Biochemist: Our target is a plastocyanin/azurin family copper-binding protein from Acetobacteraceae: MRGPIVRLSPGLFLALLPAAATPSVVVPPAVAVDIADFAFGPAEIAVAPGTTIVWTNRDDIPHDVVAADAPRAFRSAPLDTDERFAFRFDREGRFPYYCSLHSRMQGVVVVR

The starting design is a 94-residue minibinder: QSEEEIRRLKEKLDAMKEMIKEMMKALASNDRASRQAARRAYERFYRANGEAPPNLDVFDDPDALQAELRRNMDEWLRRFRELKRRLRELERRQ

Modelled complex:
């Protein structure tokens, strides 16, 4: 785990070294966003670079996930009920998005 | 009887979902093939409901297609939810 407090302290290295060599499984957790009731939940989400976000449609009609800014960083296929779209956000920035069926259905991913 | 009505309701629901998916694909691709597929799905949906398709010219222009989606989405959603409610009721009686 890389925390903001890891800064060249010899004591921090020694504390890490005595721990048994059982490294945490470093699989970046997917962060979930539900599409329900014509909304993205949560509508705004902040993630670290390298995070994968998975959208799941819980509504009984199709939706999609479309980056609002040009050039579009992502655009999902139509998602039927329980279908999913995943996108990995590698670059810092603000990525507003919407559903092409309902422009008022909006969200934003903040990568920092 | 109920089985036939269930089959008809499922066909209408499937046609509506297909129409919406093909229109969304046409907005994404914006090529002639995808717009024609969306047009055919739109025609199938209205025909399955005993209606003439109201606005076929929208498939020639992506802005018009987007507007058609926006204009109709509330009504299509109402129809979809009614069909699903009816289907669930019939299936519970089986």
């Amino acid at each position: 785990m890389r925390g903001p407090i890891v800064r060249l302290s010899p004591g921090l290295f020694l504390a890490l070294l005595p721990a048994a060599a059982t490294p945490s499984v470093v699989v970046p957790p997917a962060v979930a966003v539900d599409i329900a009731d014509f909304a993205f939940g949560p509508a705004e989400i902040a993630v670290a670079p390298g995070t994968t976000i998975v959208w799941t449609n819980r509504d009984d009609i199709p939706h999609d996930v479309v980056a609002a800014d040009a050039p579009r960083a992502f655009r999902s296929a139509p998602l039927d009920t329980d279908e999913r779209f995943a996108f990995r956000f590698d670059r810092e920035g603000r990525f507003p998005y919407y559903c092409s069926l309902h422009s008022r259905m909006q969200g934003v991913v903040v990568v920092r | 009887q109920s089985e036939e009505e269930i089959r008809r309701l499922k066909e209408k629901l499937d046609a509506m979902k297909e129409m919406i998916k093909e229109m969304m694909k046409a907005l994404a691709s914006n090529d002639r093939a995808s717009r024609q597929a969306a047009r055919r799905a739109y025609e199938r949906f209205y025909r399955a409901n005993g209606e003439a398709p109201p606005n076929l010219d929208v498939f020639d222009d992506p802005d018009a297609l987007q507007a058609e989606l926006r204009r109709n989405m509330d009504e299509w959603l109402r129809r979809f939810r009614e069909l699903k409610r009816r289907l669930r009721e019939l299936e519970r009686r089986q």

Where does it sit?

Structural biologist: On a patch of target loops, where Phe38, Ile61, Pro62, Pro78 and Leu101 offer nonpolar surface alongside charged Asp60, Arg75 and Asp80. The binder meets them with helices 1 and 4. All structures and binding outcomes here are computed predictions, not experimental findings.

Biochemist: We compare each mutant with the parent sequence, the best design so far. Verdict on M24R with A28L?

Structural biologist: Strongly detrimental, by prediction. On helix 1, Met24 lies against the target's His63, Asp64, Pro78 and Leu101, and Ala28 against its Arg75. The mutant cannot be placed reliably, perhaps because it brings charge and bulk into a close fit.

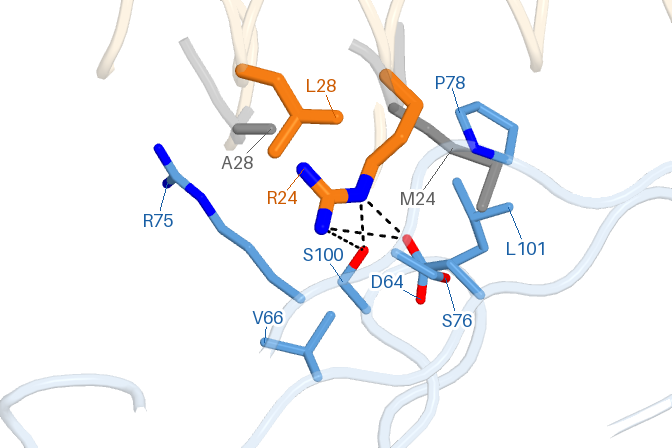
M24R and A28L near target Asp64, Arg75, Pro78 and Leu101, with old side chains gray, new ones orange and target residues blue. These views use one predicted model apiece and draw its polar contacts as dashes; the description keeps to bonds found in a majority of the models.

Biochemist: Would K17Y with M73K be worth keeping?

Structural biologist: No, predicted binding declines sharply, and no dependable complex emerges. Tyrosine cannot keep Lys17's salt bridge to target Asp80, while on helix 4 a charge replaces the methionine resting on target Leu101 and His102. Either could hurt.

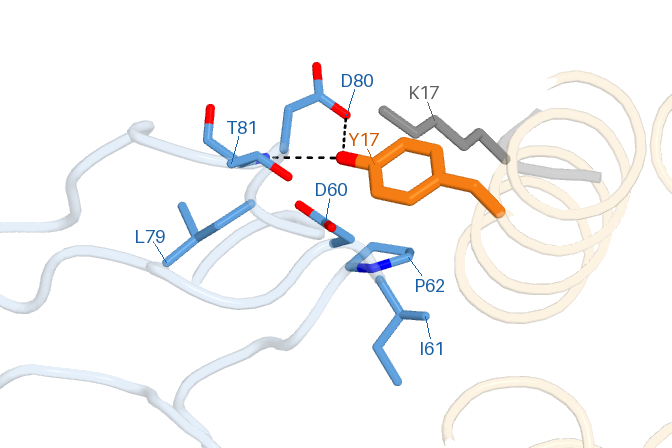
K17Y beside target Asp60, Pro62 and Asp80.

Biochemist: What is the net effect of M24Q with L69E?

Structural biologist: A large predicted loss, with the binder's placement uncertain. Met24 and helix 4's Leu69 both cover target Leu101, and polar replacements probably suit that greasy side chain poorly.

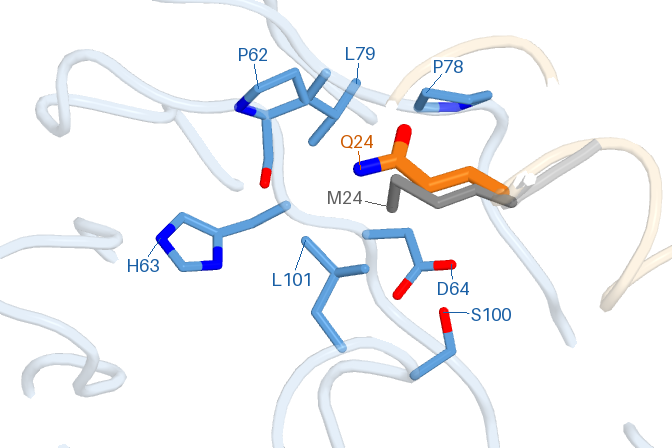
M24Q, laid onto the earlier design's pose, among target His63, Asp64, Pro78 and Leu101.

Biochemist: Is complex formation favoured or disfavoured by K21N with L27F?

Structural biologist: Disfavoured in the model. On helix 1, Asn21 keeps target Pro62 but loses lysine's contact with Pro78 and salt bridge to Asp80. Phe27 leans on target Arg75, which leucine only grazes, while Ala28 loses that contact. The lysine's reach and charge may be missed.

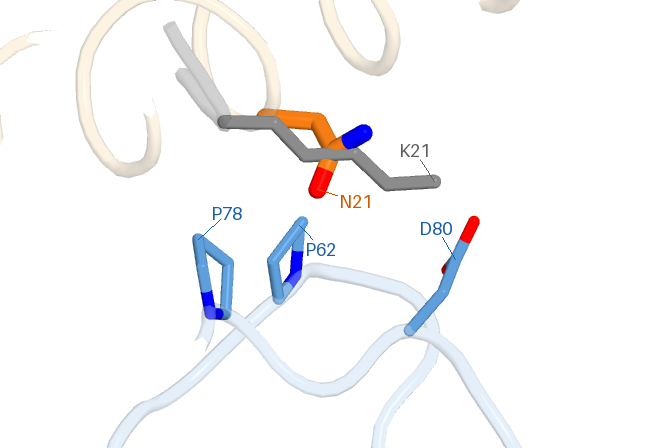
K21N with target Pro62, Pro78 and Asp80.

Biochemist: With I20P and F80L, does the binder become less sticky?

Structural biologist: Yes, much less by prediction, with no trustworthy docking. Ile20 meets target Pro62 and Leu101, and helix 4's Phe80 meets target Asp60 and Ile61. Proline may distort helix 1, and leucine offers less surface than the ring.

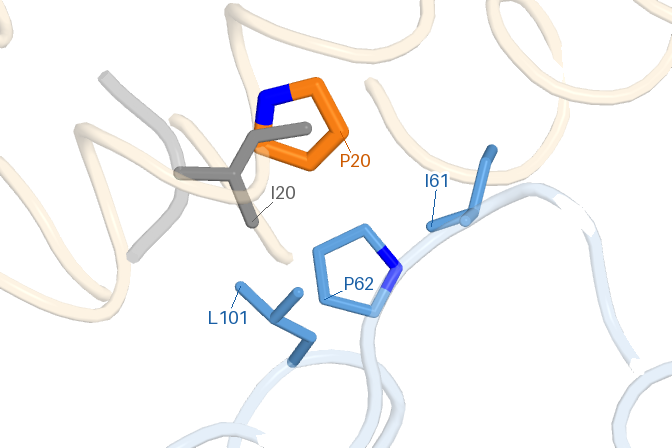
I20P near target Ile61, Pro62 and Leu101.

Biochemist: Is it a worse binder after L27A and E91R?

Structural biologist: No, it is expected to bind about the same. Position 27 gives up a glancing contact with target Arg75, and position 91, on helix 4, has no lasting partner either way. Binder Leu77 slips off target Ile61 without evident cost. The parent sequence stays.

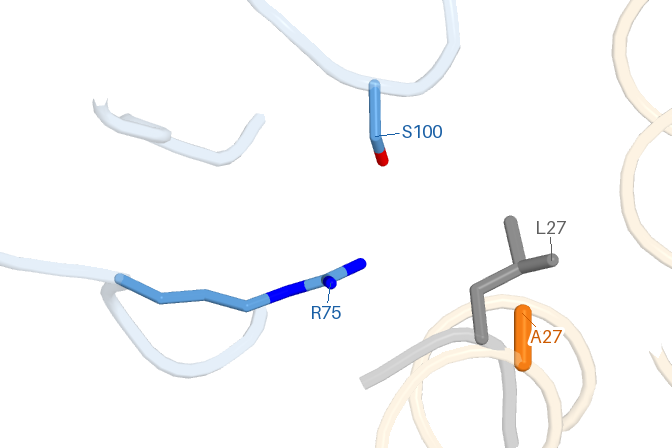
L27A beside target Arg75 and Ser100.

Biochemist: Verdict on I20S with M73R?

Structural biologist: Strongly beneficial in the prediction, so this becomes the parent sequence. Ser20 keeps target Pro62 but releases Leu101. Position 73 leaves target Leu101 and His102 to hydrogen-bond with Ser103 and lie along Arg104, despite the like charges. Binder Met16, Lys17 and Met23 gain contacts with target Ile61, Pro62 and Leu101 respectively, though Leu77 loses target Ile61. A smaller residue 20 may let helix 1 settle differently, but neither change is isolated.

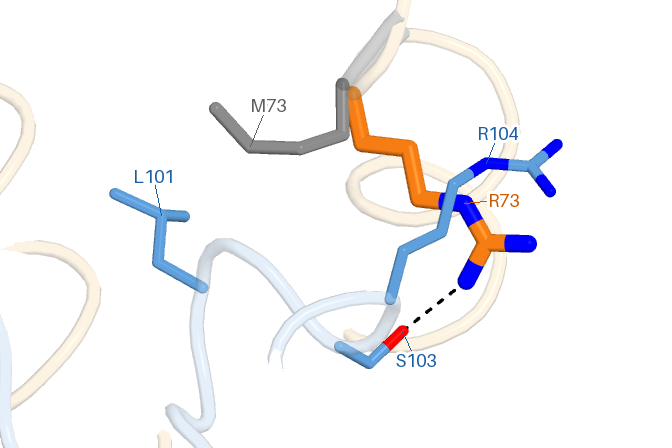
M73R, with the old binder laid onto the new pose, near target Leu101, Ser103 and Arg104.

Biochemist: Would K17W with R73Y be worth adopting?

Structural biologist: No, modelled binding falls steeply. Trp17 spreads over more of the target but loses the salt bridge Lys17 now makes to its Asp60. Tyr73 reaches target Phe38 and His102 but drops the Ser103 hydrogen bond. Binder Lys21 and Lys25 leave target Pro78, and Leu27 loses a backbone hydrogen bond to target Arg75, suggesting the rings displace helix 1.

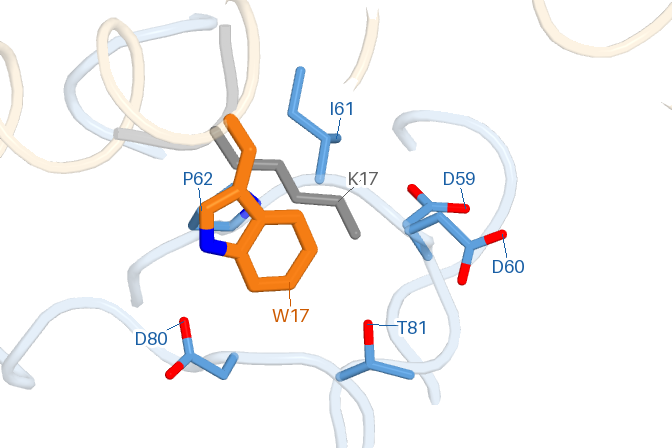
K17W among target Asp60, Ile61, Pro62, Asp80 and Thr81.

Biochemist: What is the net effect of A28L with R70N?

Structural biologist: A predicted loss. Leu28 still meets target Arg75, and position 70 on helix 4 still just brushes target Ser103. The cost may be indirect: Lys21 loses target Pro62, and Arg73 its hydrogen bond to Ser103.

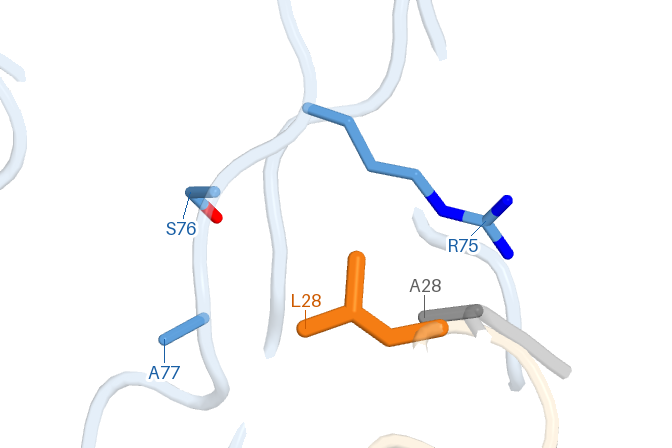
A28L beside target Arg75, Ser76 and Ala77.

Biochemist: Do L13N and W76L favour or disfavour the complex?

Structural biologist: They are predicted to disfavour it. Position 13 on helix 1 stays marginal to target Asp60, while position 76 on helix 4 loses its faint touch on target Leu101. Binder Arg81 also loses a salt bridge to target Asp37, and Lys84 its packing against Asp60. Perhaps the original hydrophobic residues help position the helices.

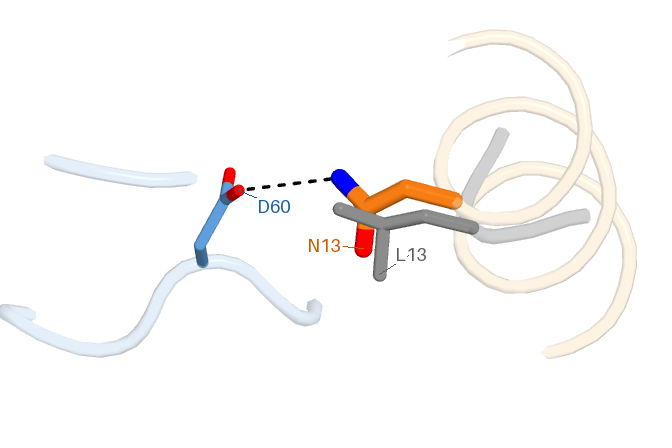
L13N near target Asp60.

Biochemist: Do A28E and F80I make the binder less sticky?

Structural biologist: Yes, far less in the model. Glu28 gains a salt bridge to target Arg75, but Leu27's backbone bond to that arginine goes, as do the links from Lys25 to target Pro78 and Arg81 to target Asp37. Ile80 keeps target Phe38 and Ile61 but loses Asp60. An attractive charge pair apparently cannot repay the wider disruption.

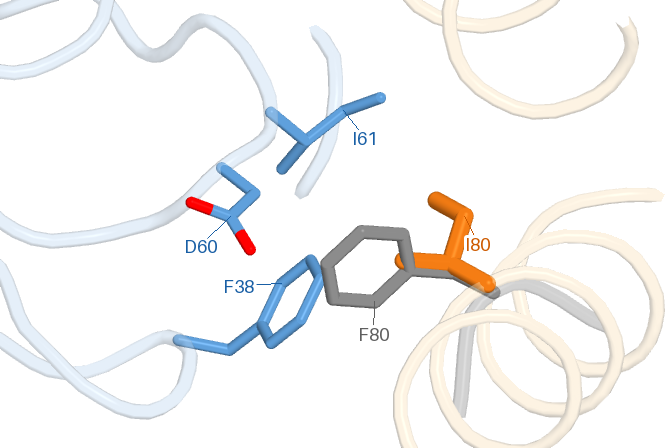
F80I with target Phe38, Asp60 and Ile61.

Biochemist: Is it a worse binder after Q66E and L77V?

Structural biologist: No, it is predicted to bind better, and both changes enter the parent sequence. Their own contacts hardly alter: position 66 skims target Tyr98 and position 77 rests on target Phe38. Elsewhere on helix 4, Asp74, Trp76 and Arg81 gain packing against target Arg104, Leu101 and Phe38 respectively. The shorter valine might let the helix approach, though Glu66 could contribute.

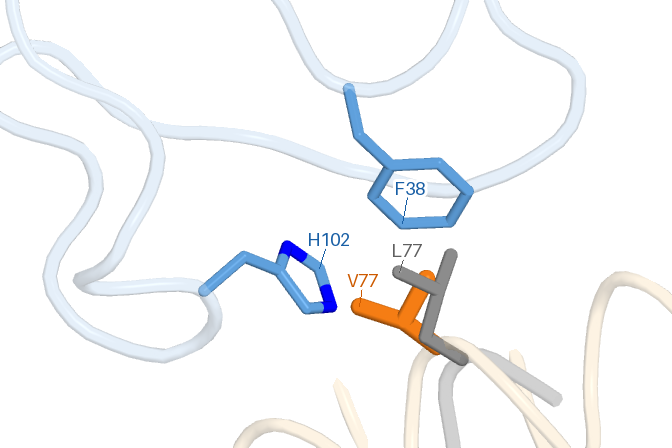
L77V beside target Phe38 and His102.

Biochemist: Verdict on M24F with R81F?

Structural biologist: Highly detrimental, as modelled. Phe24 retains methionine's partners and adds target Cys99, and position 81 stays on target Phe38. Yet Lys21 and Lys25 leave target Pro78, and Lys17 trades its salt bridge with target Asp60 for a backbone hydrogen bond. A rigid ring may fit less well than flexible methionine.

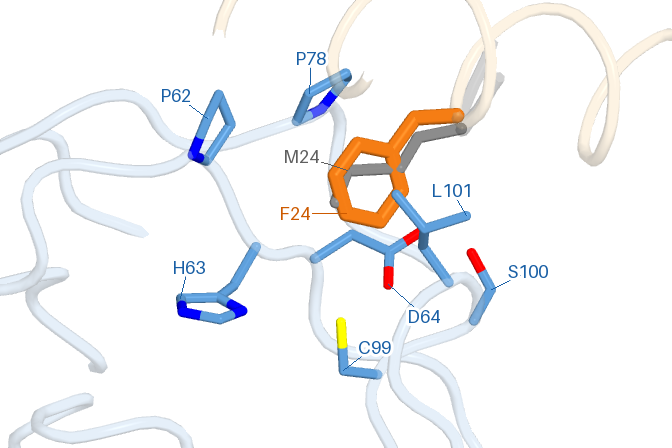
M24F among target His63, Asp64, Pro78, Cys99 and Leu101.

Biochemist: Would L13H with E66D be worth keeping?

Structural biologist: Not especially; predicted binding barely changes. His13 engages target Asp60 and hydrogen-bonds to its backbone, while Asp66 drifts from target Tyr98. Binder Lys17 loses packing against Asp60 but gains a salt bridge to target Asp80. These exchanges may cancel, and neither change is kept.

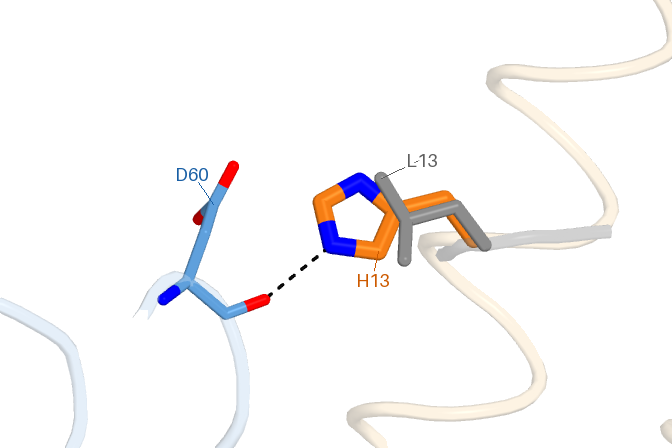
L13H next to target Asp60.

Biochemist: What is the net effect of M24N with V77F?

Structural biologist: A large computed loss, with no credible bound arrangement. Short, polar asparagine probably cannot fill Met24's place between target Pro78 and Leu101, and Phe77 may crowd target Phe38.

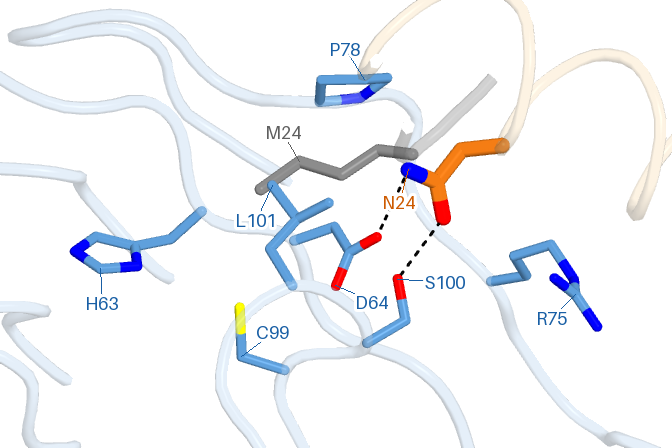
M24N near target His63, Asp64, Pro78 and Leu101.

Biochemist: Is complex formation favoured by K25R with R73M?

Structural biologist: It is essentially unaffected in the model, so the parent sequence stands. Arg25 keeps target Pro78. Met73 meets target His102 and Arg104, shedding both the Ser103 hydrogen bond and the like-charge pairing, while binder Asp74 and Trp76 lose some packing. Arg73 thus looks dispensable here, hinting that I20S matters in the earlier gain.

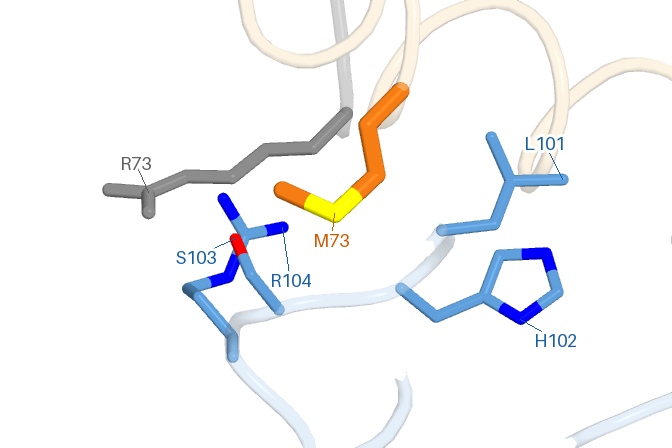
R73M with target His102, Ser103 and Arg104.

Biochemist: With M16W and A28E, is the binder less sticky?

Structural biologist: Yes, it is predicted to be far less so, and its position is unresolved. Tryptophan may be too bulky where helix 1's Met16 meets target Ile61, and glutamate again replaces the small alanine beside target Arg75.

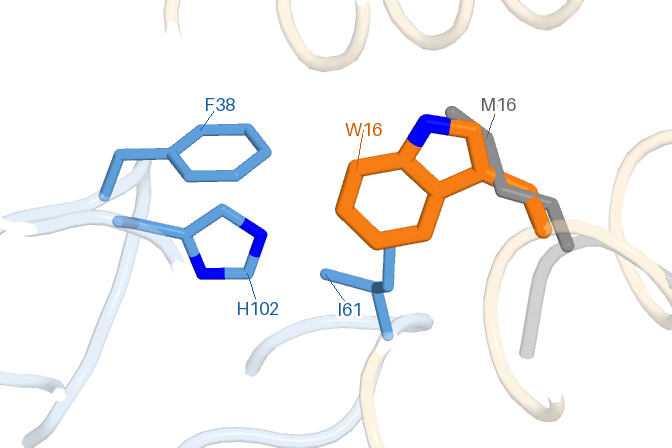
M16W, laid onto the earlier design's pose, near target Phe38, Ile61 and His102.

Biochemist: Does it bind worse after A28Q and V77M?

Structural biologist: Yes, much worse by prediction. Gln28 adds backbone hydrogen bonds involving target Arg75 and Ser76, and Met77 stays on target Phe38. However, Asp74 and Arg81 lose their packing against target Arg104 and Phe38. Longer side chains may prop the binder away.

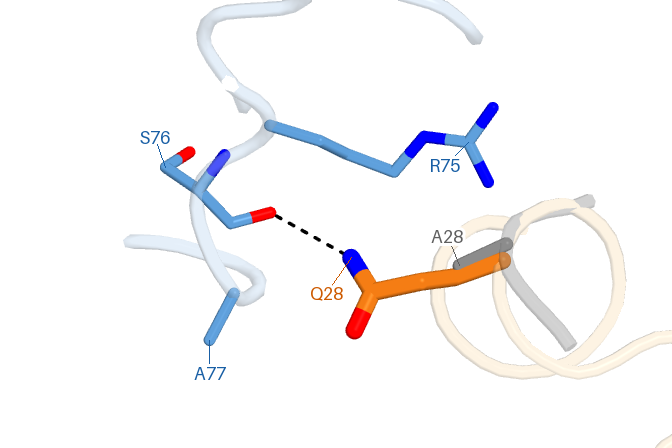
A28Q beside target Arg75, Ser76 and Ala77.

Biochemist: Verdict on S20A with L27Y?

Structural biologist: Neutral in the model, so neither is carried forward. Ala20 sits on target Pro62 as serine does, suggesting the hydroxyl is unnecessary. Tyr27 keeps target Ser100 and hydrogen-bonds to its Arg72 and Tyr98, while the backbone bond to target Arg75 passes from binder position 27 to Ala28.

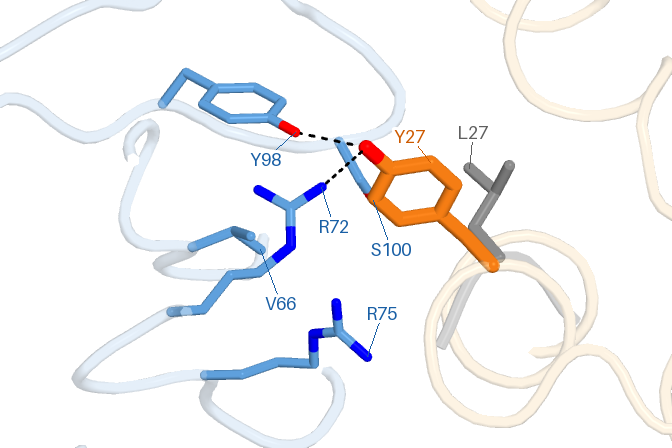
L27Y among target Arg72, Arg75, Tyr98 and Ser100.

Biochemist: Which design is best overall?

Structural biologist: The one carrying I20S, Q66E, M73R and L77V, predicted to bind far better than the start: QSEEEIRRLKEKLDAMKEMSKEMMKALASNDRASRQAARRAYERFYRANGEAPPNLDVFDDPDALEAELRRNRDEWVRRFRELKRRLRELERRQ

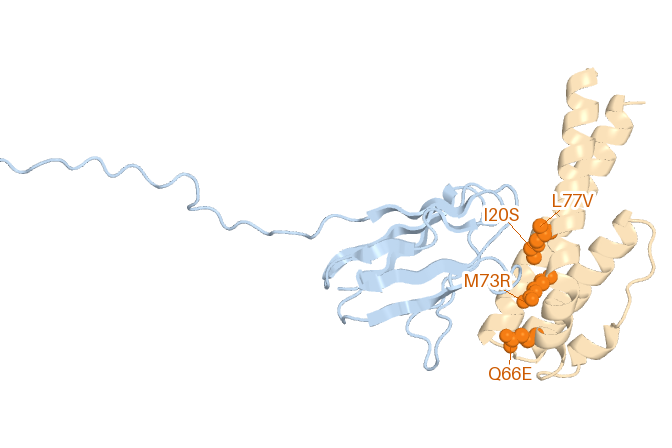
The final complex, with the target pale blue, the binder pale orange and side chains that differ from the start as orange spheres.

Biochemist: So what does this target want from a binder?

Structural biologist: The changes come in pairs, so individual preferences are inferences. On helix 1, the predictions favour flexible, nonpolar Met24 between target Pro62, Pro78 and Leu101, serine or alanine at 20, and alanine at 28. Lysines at 17 and 21 pair with target Asp60 and Asp80. On helix 4, they favour Leu69 and Trp76 over target Leu101, with compact Val77 and aromatic Phe80 against target Phe38. Binder position 73 accepts arginine or methionine, and 27 is fairly tolerant.

They disfavour polar or aromatic residues at binder position 24, anything larger at 28, big rings at 16 or 17, and proline within helix 1. Judge a new contact by what happens around it, since several mutants gain one locally, lose others along the helices, and are predicted to bind worse.